# A two-helix minibinder for CheW

The binder covers a largely nonpolar surface of the chemotaxis protein CheW from Solimonas. Valine-rich strands form the middle, bordered by a proline-rich loop, an acidic edge and the C-terminal tail. Nothing here has been made or assayed: structures and binding effects alike are computed.

Target sequence: MSALARKTDGEFARWVCFGLGSQEYGLPILQVHEVLRPLPIEPVPGAPDIVPGVVNLRGQVVTVIDLRRYLVLPVTPIGTETRIVVVEHDGETFGLLVDRIGEVSKIALNAIKPVPTLHRQGNRYGFAGVVGRGAVLLTLLDVDALFAAMPR

Starting binder, 64 residues: MTLEEKIAFTKMLIDIHWAAIQHQKKKQARAGGEEREEIQKFIDALKRSYIRNLKKLDKLKKLQ

Predicted complex (target, then binder):
């Protein structure tokens, strides 16, 4: 690690922001491989409700996770703003289905606060923290922590 | 993730990818020409993922 990289990590990081219903979330930009408009999702009969199916991305298998269902949030119909956020976990590629993609936000590390006790989802998903952005609370995720809570 | 959680997660992926293979085979039986070939390529990719996760599961079970 260069001295410059350590300094940047110690002051702020960039987050890809996205929406699920009325809620706002973020993932570290370094954990996002790409963001896609929905490709045809091949259904998988008998898969859990949180897995609508799989996608063939340039010959690669991408298992789609409906993040609204996984986080127990209201499910809205797929629309023109729907996106798939491609991430990797444990050598496998996943597509996180989100309601809309937002901007990349630069967030100071010291601005990140612990998940509030009254947060509707608590900290069962290993959230990295929260940040206030005007009237909106941005909930910060970590891909590996998110999947660590999943195996249901 | 605990070891038990990793095992459960890997089992879930194995089941999902196996079911996806069966679904694609049914779709392939009704397809022809280029579509049939494209489905076969996807089946092959799914099989690779399925086998990789079977091997991962075996390794995880040895740690129990």
């Amino acid at each position: 690690m260069s001295a410059l990289a350590r300094k940047t990590d110690g002051e702020f990081a960039r987050w890809v922001c996205f929406g699920l219903g009325s809620q706002e979330y973020g993932l570290p930009i370094l954990q996002v491989h790409e963001v896609l408009r929905p490709l045809p999702i091949e259904p998988v009969p008998g898969a859990p409700d949180i897995v609508p199916g799989v996608v063939n991305l340039r010959g690669q298998v991408v298992t789609v996770i409906d993040l609204r269902r996984y986080l127990v949030l209201p499910v809205t119909p797929i629309g023109t703003e729907t996106r798939i956020v491609v991430v990797e976990h444990d050598g496998e590629t996943f597509g996180l289905l989100v309601d809309r993609i937002g901007e990349v936000s630069k967030i100071a590390l010291n601005a990140i606060k612990p998940v509030p006790t009254l947060h509707r989802q608590g900290n069962r998903y290993g959230f990295a923290g929260v940040v206030g952005r005007g009237a909106v609370l941005l909930t910060l995720l970590d891909v590996d922590a998110l999947f660590a809570a999943m195996p249901r | 993730m605990t070891l038990e959680e990793k095992i459960a997660f890997t089992k879930m992926l194995i089941d999902i990818h196996w079911a996806a293979i069966q679904h694609q085979k049914k779709k392939q039986a009704r397809a022809g020409g280029e579509e049939r070939e494209e489905i076969q390529k996807f089946i092959d990719a799914l099989k690779r993922s399925y086998i990789r996760n079977l091997k991962k599961l075996d390794k995880l079970k040895k740690l129990q």

Each trial mutates the incumbent, the best binder so far, and is compared with it. Mutations are kept only when they produce a new incumbent.

## The central face and acidic edge

Q: Would H17→F strengthen the binder's predicted grip?

A: Yes, and this variant becomes the incumbent. In helix 1, histidine lies against target V61 and hydrogen-bonds to target T63. Phenylalanine keeps only the valine contact, and a few contacts elsewhere lapse. A nonpolar ring probably suits this patch enough to outweigh those losses.

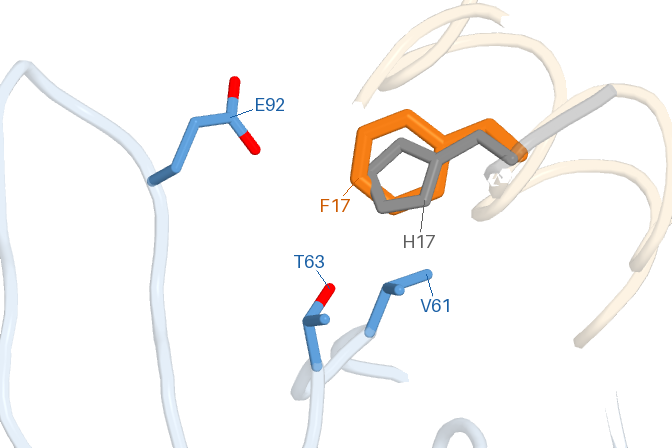
H17→F near target V61, T63 and E92, with the old side chain gray, the new one orange and target residues blue. Throughout, dashed lines are the polar contacts of just the one model drawn; the discussion ignores those that don't recur across predictions.

Q: What is the expected affinity change for R48→F + R52→Q?

A: A decrease. Both sit in helix 2, where position 48 makes no lasting contact before or after. Neutral glutamine gives up arginine's salt bridge to target E92, the likelier cause, though neither mutation is tried alone.

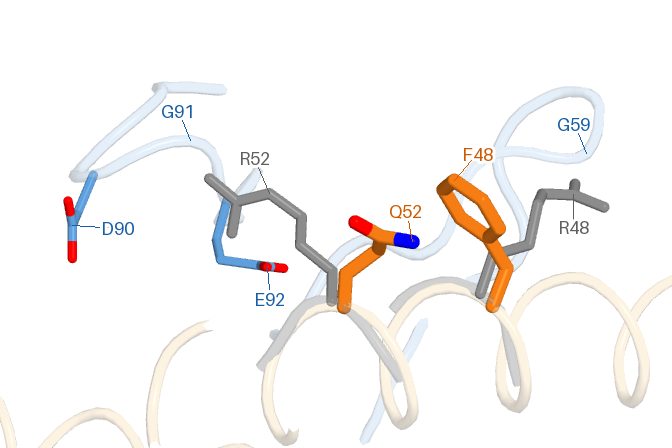
R48→F + R52→Q with target G59, D90, G91 and E92.

Q: What does L13→I do to predicted affinity?

A: Lowers it. Both side chains reach target F94 from helix 1, so the contacts offer little explanation. Isoleucine branches closer to the backbone and may fit less comfortably.

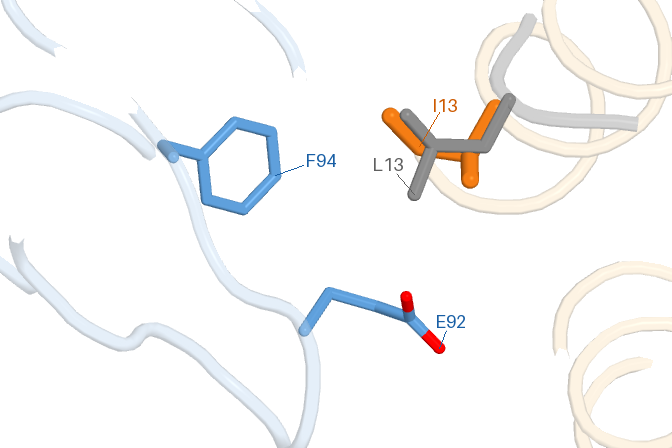
L13→I beside target E92 and F94.

Q: Is I16→N predicted to raise, lower or preserve binding?

A: Lower it. Isoleucine in helix 1 touches target V44 and V51, while asparagine reaches only V44. Its polar amide probably finds little compensation among valines for the water it sheds.

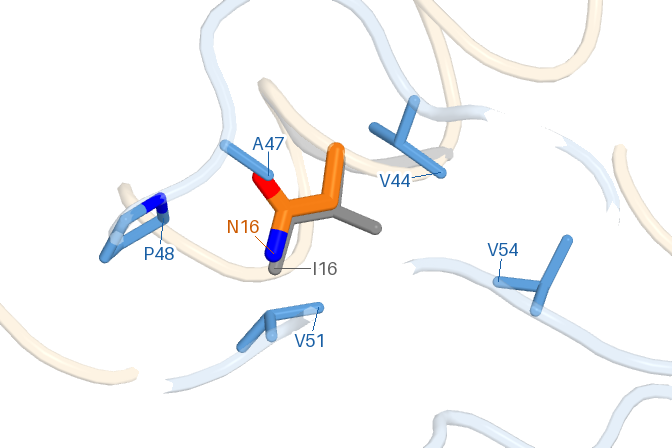
I16→N among target V44, P48, V51 and V54.

Q: Up, down or flat: where does S49→I + N53→H take modelled binding?

A: Sharply down. In helix 2, isoleucine presses against target V61, which serine only grazes, and binder F17 loses that valine. Histidine touches target E92 without asparagine's hydrogen bond. Either crowding or the missing bond could be responsible.

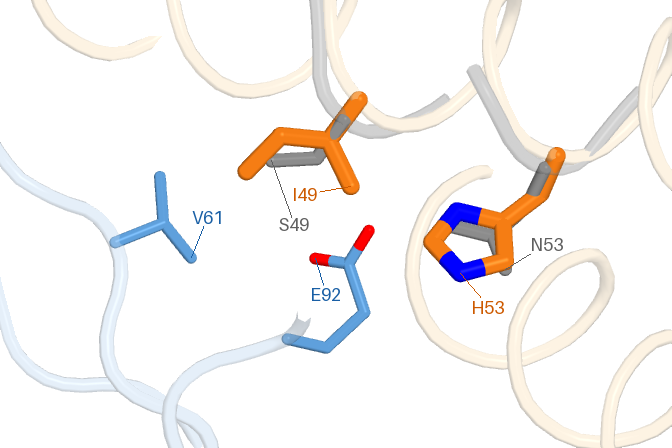
S49→I + N53→H facing target V61 and E92.

## The valine strands and their borders

Q: Would F42→Y + L46→I tighten the modelled grip?

A: No, it weakens it. Binder F42, in helix 2, covers target V54, V55, N56 and V61. Tyrosine hydrogen-bonds to the V55 backbone and reaches target G59, but loses nonpolar contact with V54 and V55. Position 46 touches target V61 either way. The new bond apparently does not offset the altered fit.

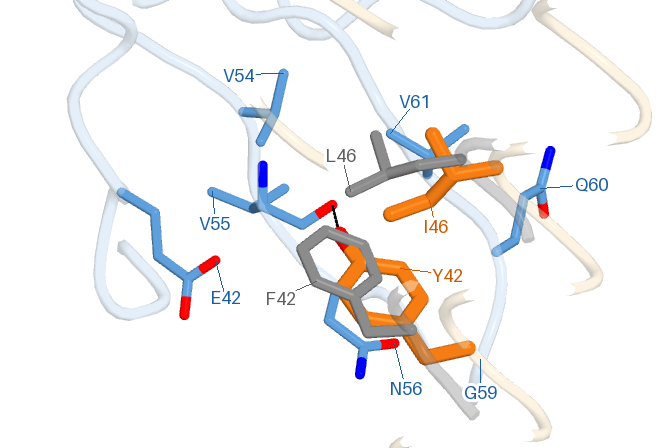
F42→Y + L46→I over target V54, V55, N56, G59 and V61.

Q: What affinity change is expected for M1→R + L46→A?

A: A decrease. At the binder's N-terminus, methionine rests against target F147 and A148; arginine keeps A148 and hydrogen-bonds to the F147 backbone. Alanine still touches target V61, with less surface than leucine. Binder K56 also loses its salt bridge to target D90, and the cost cannot be pinned on either mutation.

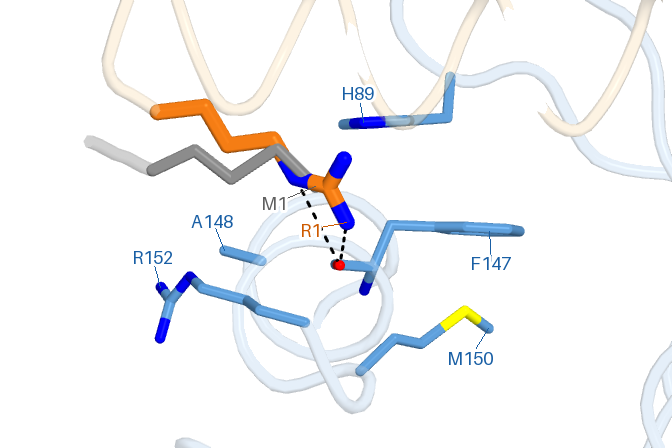
M1→R near target F147, A148 and M150.

Q: What does A20→M + H23→Q do to computed affinity?

A: Lowers it greatly. In helix 1, alanine just brushes target V44 and V54, whereas methionine extends to target E42 and V54. Glutamine trades histidine's contact with target P43 for a hydrogen bond to its backbone. Crowding at position 20 is plausible, but so is a cost from losing the ring.

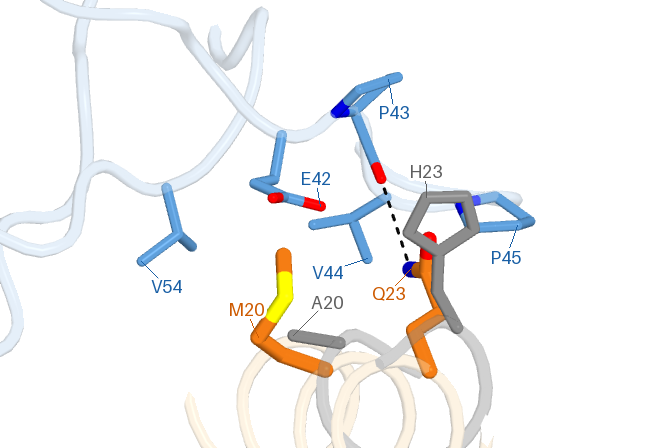
A20→M + H23→Q beside target E42, P43, V44 and V54.

Q: Is A20→L expected to raise, lower or preserve binding?

A: Lower it drastically. With leucine, the binder cannot be placed reliably on CheW, so there are no new contacts to read. Alanine's light touch on target V44 and V54 probably marks a tight space with no room for a larger group.

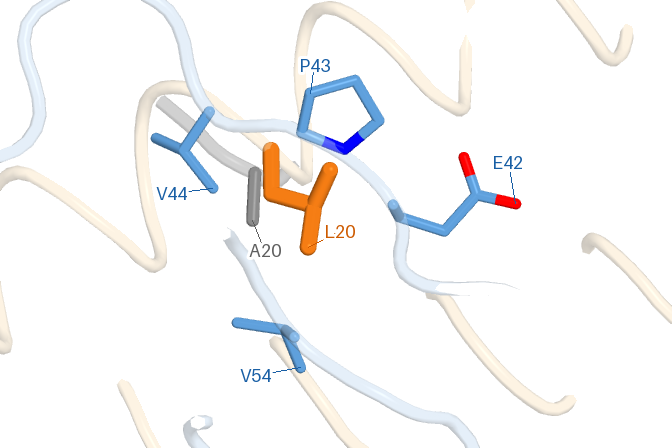
A20→L near target V44 and V54.

Q: Up, down or flat: how does M1→V affect predicted binding?

A: Flat. The shorter valine keeps target A148 and lets go of target F147. That contact, made from a presumably mobile chain end, seems to matter little.

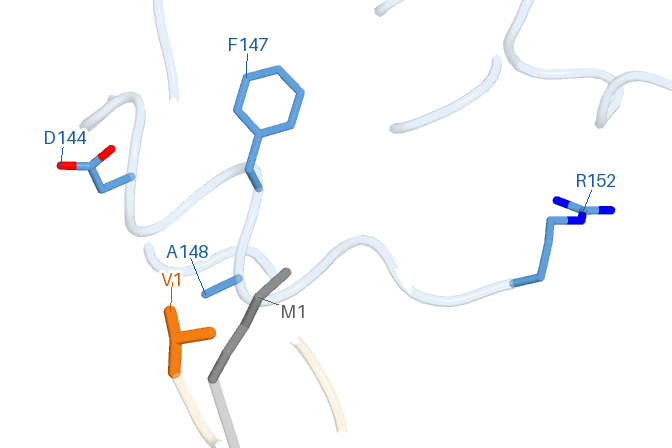
M1→V beside target F147 and A148.

Q: Would A45→K strengthen predicted binding?

A: No, it weakens it. Alanine in helix 2 skims target G59 and V61; lysine lies against G59 and forms no salt bridge. Bringing a long, charged side chain to this uncharged spot may cost more than the contact returns.

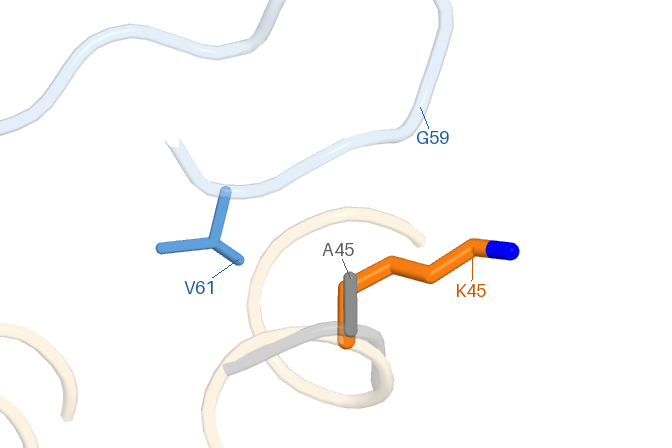
A45→K near target G59 and V61.

Q: What is the expected affinity change for M12→I + A20→L?

A: A large decrease. Binder M12, in helix 1, touches target P48 in the incumbent, but the variant has no trustworthy bound arrangement. A20→L does the same alone, so this says little about isoleucine at 12.

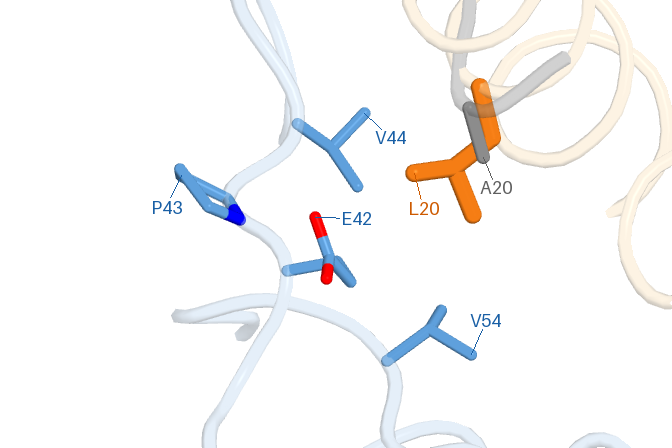
A20→L with target E42, P43, V44 and V54.

Q: What does A20→E + R52→A do to modelled affinity?

A: Lowers it steeply, again leaving the binder's placement uncertain. Glutamate adds bulk and negative charge near the target's valines and E42, while alanine cannot form arginine's salt bridge to target E92. Either could hurt, though every variant that enlarges position 20 fares much worse.

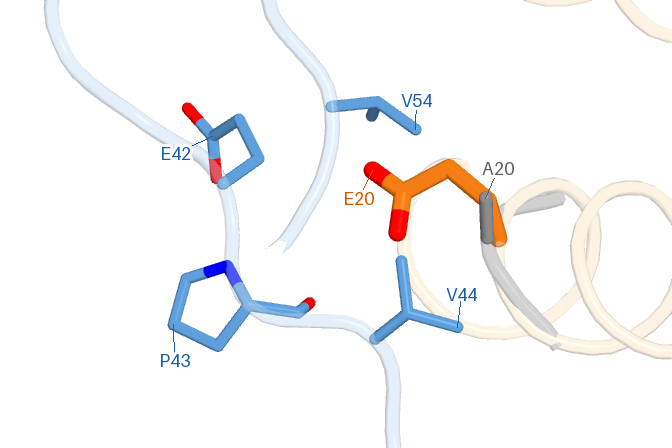
A20→E near target E42, V44 and V54.

Q: Is M1→T predicted to raise, lower or preserve binding?

A: Roughly preserve it. Like valine, threonine keeps target A148 and drops target F147. Binder A8 also loses touch with target R152. This terminal position appears to accept small polar and nonpolar side chains alike.

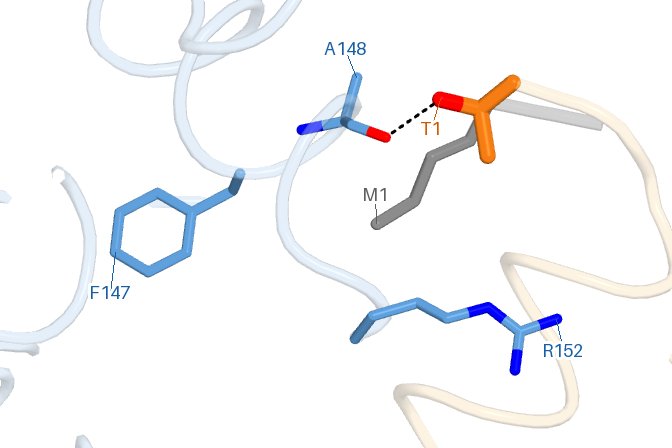
M1→T near target F147, A148 and R152.

Q: Up, down or flat: how does F42→Y alone affect computed binding?

A: Far down. Tyrosine keeps target N56 and V61 but loses target V54 and V55, this time with no backbone hydrogen bond. The hydroxyl probably displaces the ring from its seat. The earlier pairing with L46→I suffers less, perhaps because that bond forms there.

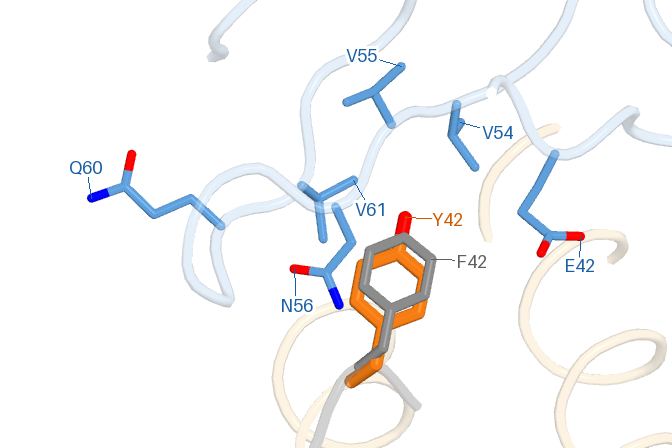
F42→Y against target V54, V55, N56 and V61.

Q: Would F42→I improve the predicted grip?

A: No, it weakens it greatly. Of phenylalanine's partners, isoleucine keeps only target N56, and added contacts along helix 1 do not compensate. Being nonpolar is apparently not enough here: spanning the valines seems to take a broad, flat ring.

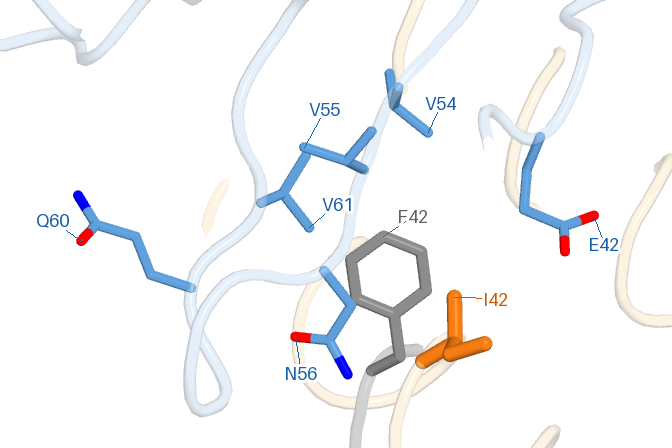
F42→I over target V54, V55, N56 and V61.

## The proline-rich loop and C-terminal tail

Q: What affinity change is expected for H23→Y?

A: An increase, making this the incumbent. Histidine touches target P43, while tyrosine spans both P43 and P45. Binder L13 also gains target E92, and binder F42 gains target E42. Aromatic faces stack well against proline rings, which likely explains the benefit.

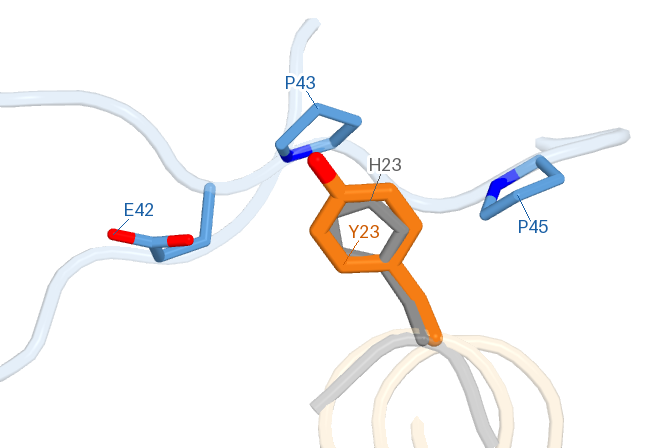
H23→Y beside target E42, P43 and P45.

Q: What does A8→Y do to predicted affinity?

A: Nothing meaningful, so alanine stays. Both side chains touch target R152 from early in helix 1. The larger ring finds no new partner, and the target's last residue may be too mobile to reward it.

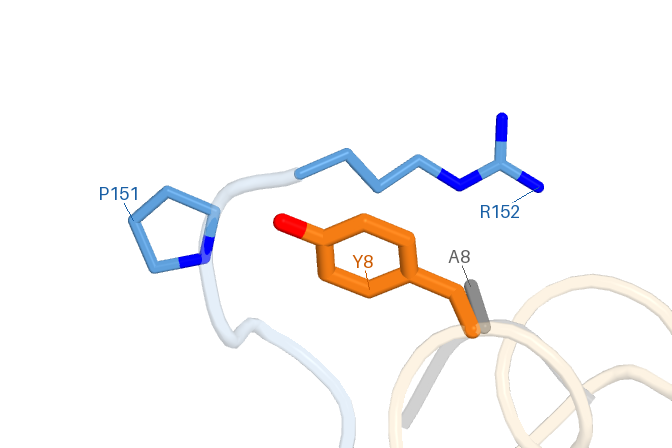
A8→Y near target P151 and R152.

Q: Is A8→Y + F9→L predicted to raise, lower or preserve binding?

A: Raise it, and both mutations are kept. Y8 again touches target R152. Binder F9 contacts target H89, F94 and F147; leucine keeps F94 and adds target M150. Binder M1 now reaches target H89 and F147, and binder M12 reaches M150. Since A8→Y alone changes little, the gain points to F9→L, at least alongside Y8. The smaller leucine may let its neighbors settle closer.

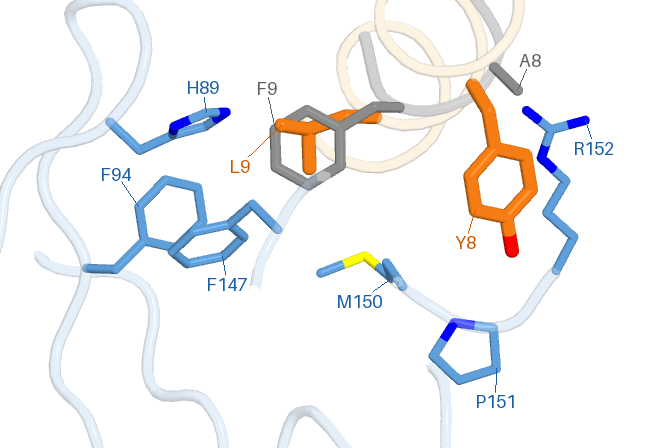
A8→Y + F9→L among target H89, F94, F147, M150 and R152.

## What CheW wants from a binder

The best design carries A8→Y + F9→L + H17→F + H23→Y. It is predicted to bind far better than the starting binder, with a confidently modelled interface.

Final binder: MTLEEKIYLTKMLIDIFWAAIQYQKKKQARAGGEEREEIQKFIDALKRSYIRNLKKLDKLKKLQ

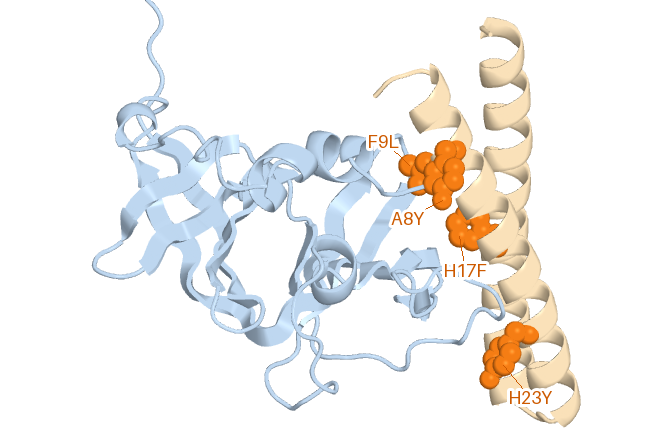
The final complex, with CheW pale blue, the binder pale orange and the changed side chains as orange spheres.

The predictions favor a closely fitted nonpolar center: binder F17 and F42 on the valine strands, I16 by target V44 and V51, and leucines at 9 and 13 against target F94. Binder L46 also meets target V61, though it is never varied alone. At the rim, they favor tyrosine at 23 across the target's prolines.

Around the center, the favored design keeps complementary polar groups. Binder R52, N53 and K56 face target D90 and E92, while binder Q24 and K27 meet target E42. These pairings are supported by the modelled structure more than by isolated mutations. Binder positions 1 and 8 appear tolerant.

The predictions most strongly disfavor enlarging binder A20 or replacing F42 with tyrosine or isoleucine. They also count against isoleucine at 13, asparagine at 16 and lysine at 45. On this surface, an added contact or hydrogen bond seems to help only when the surrounding fit survives.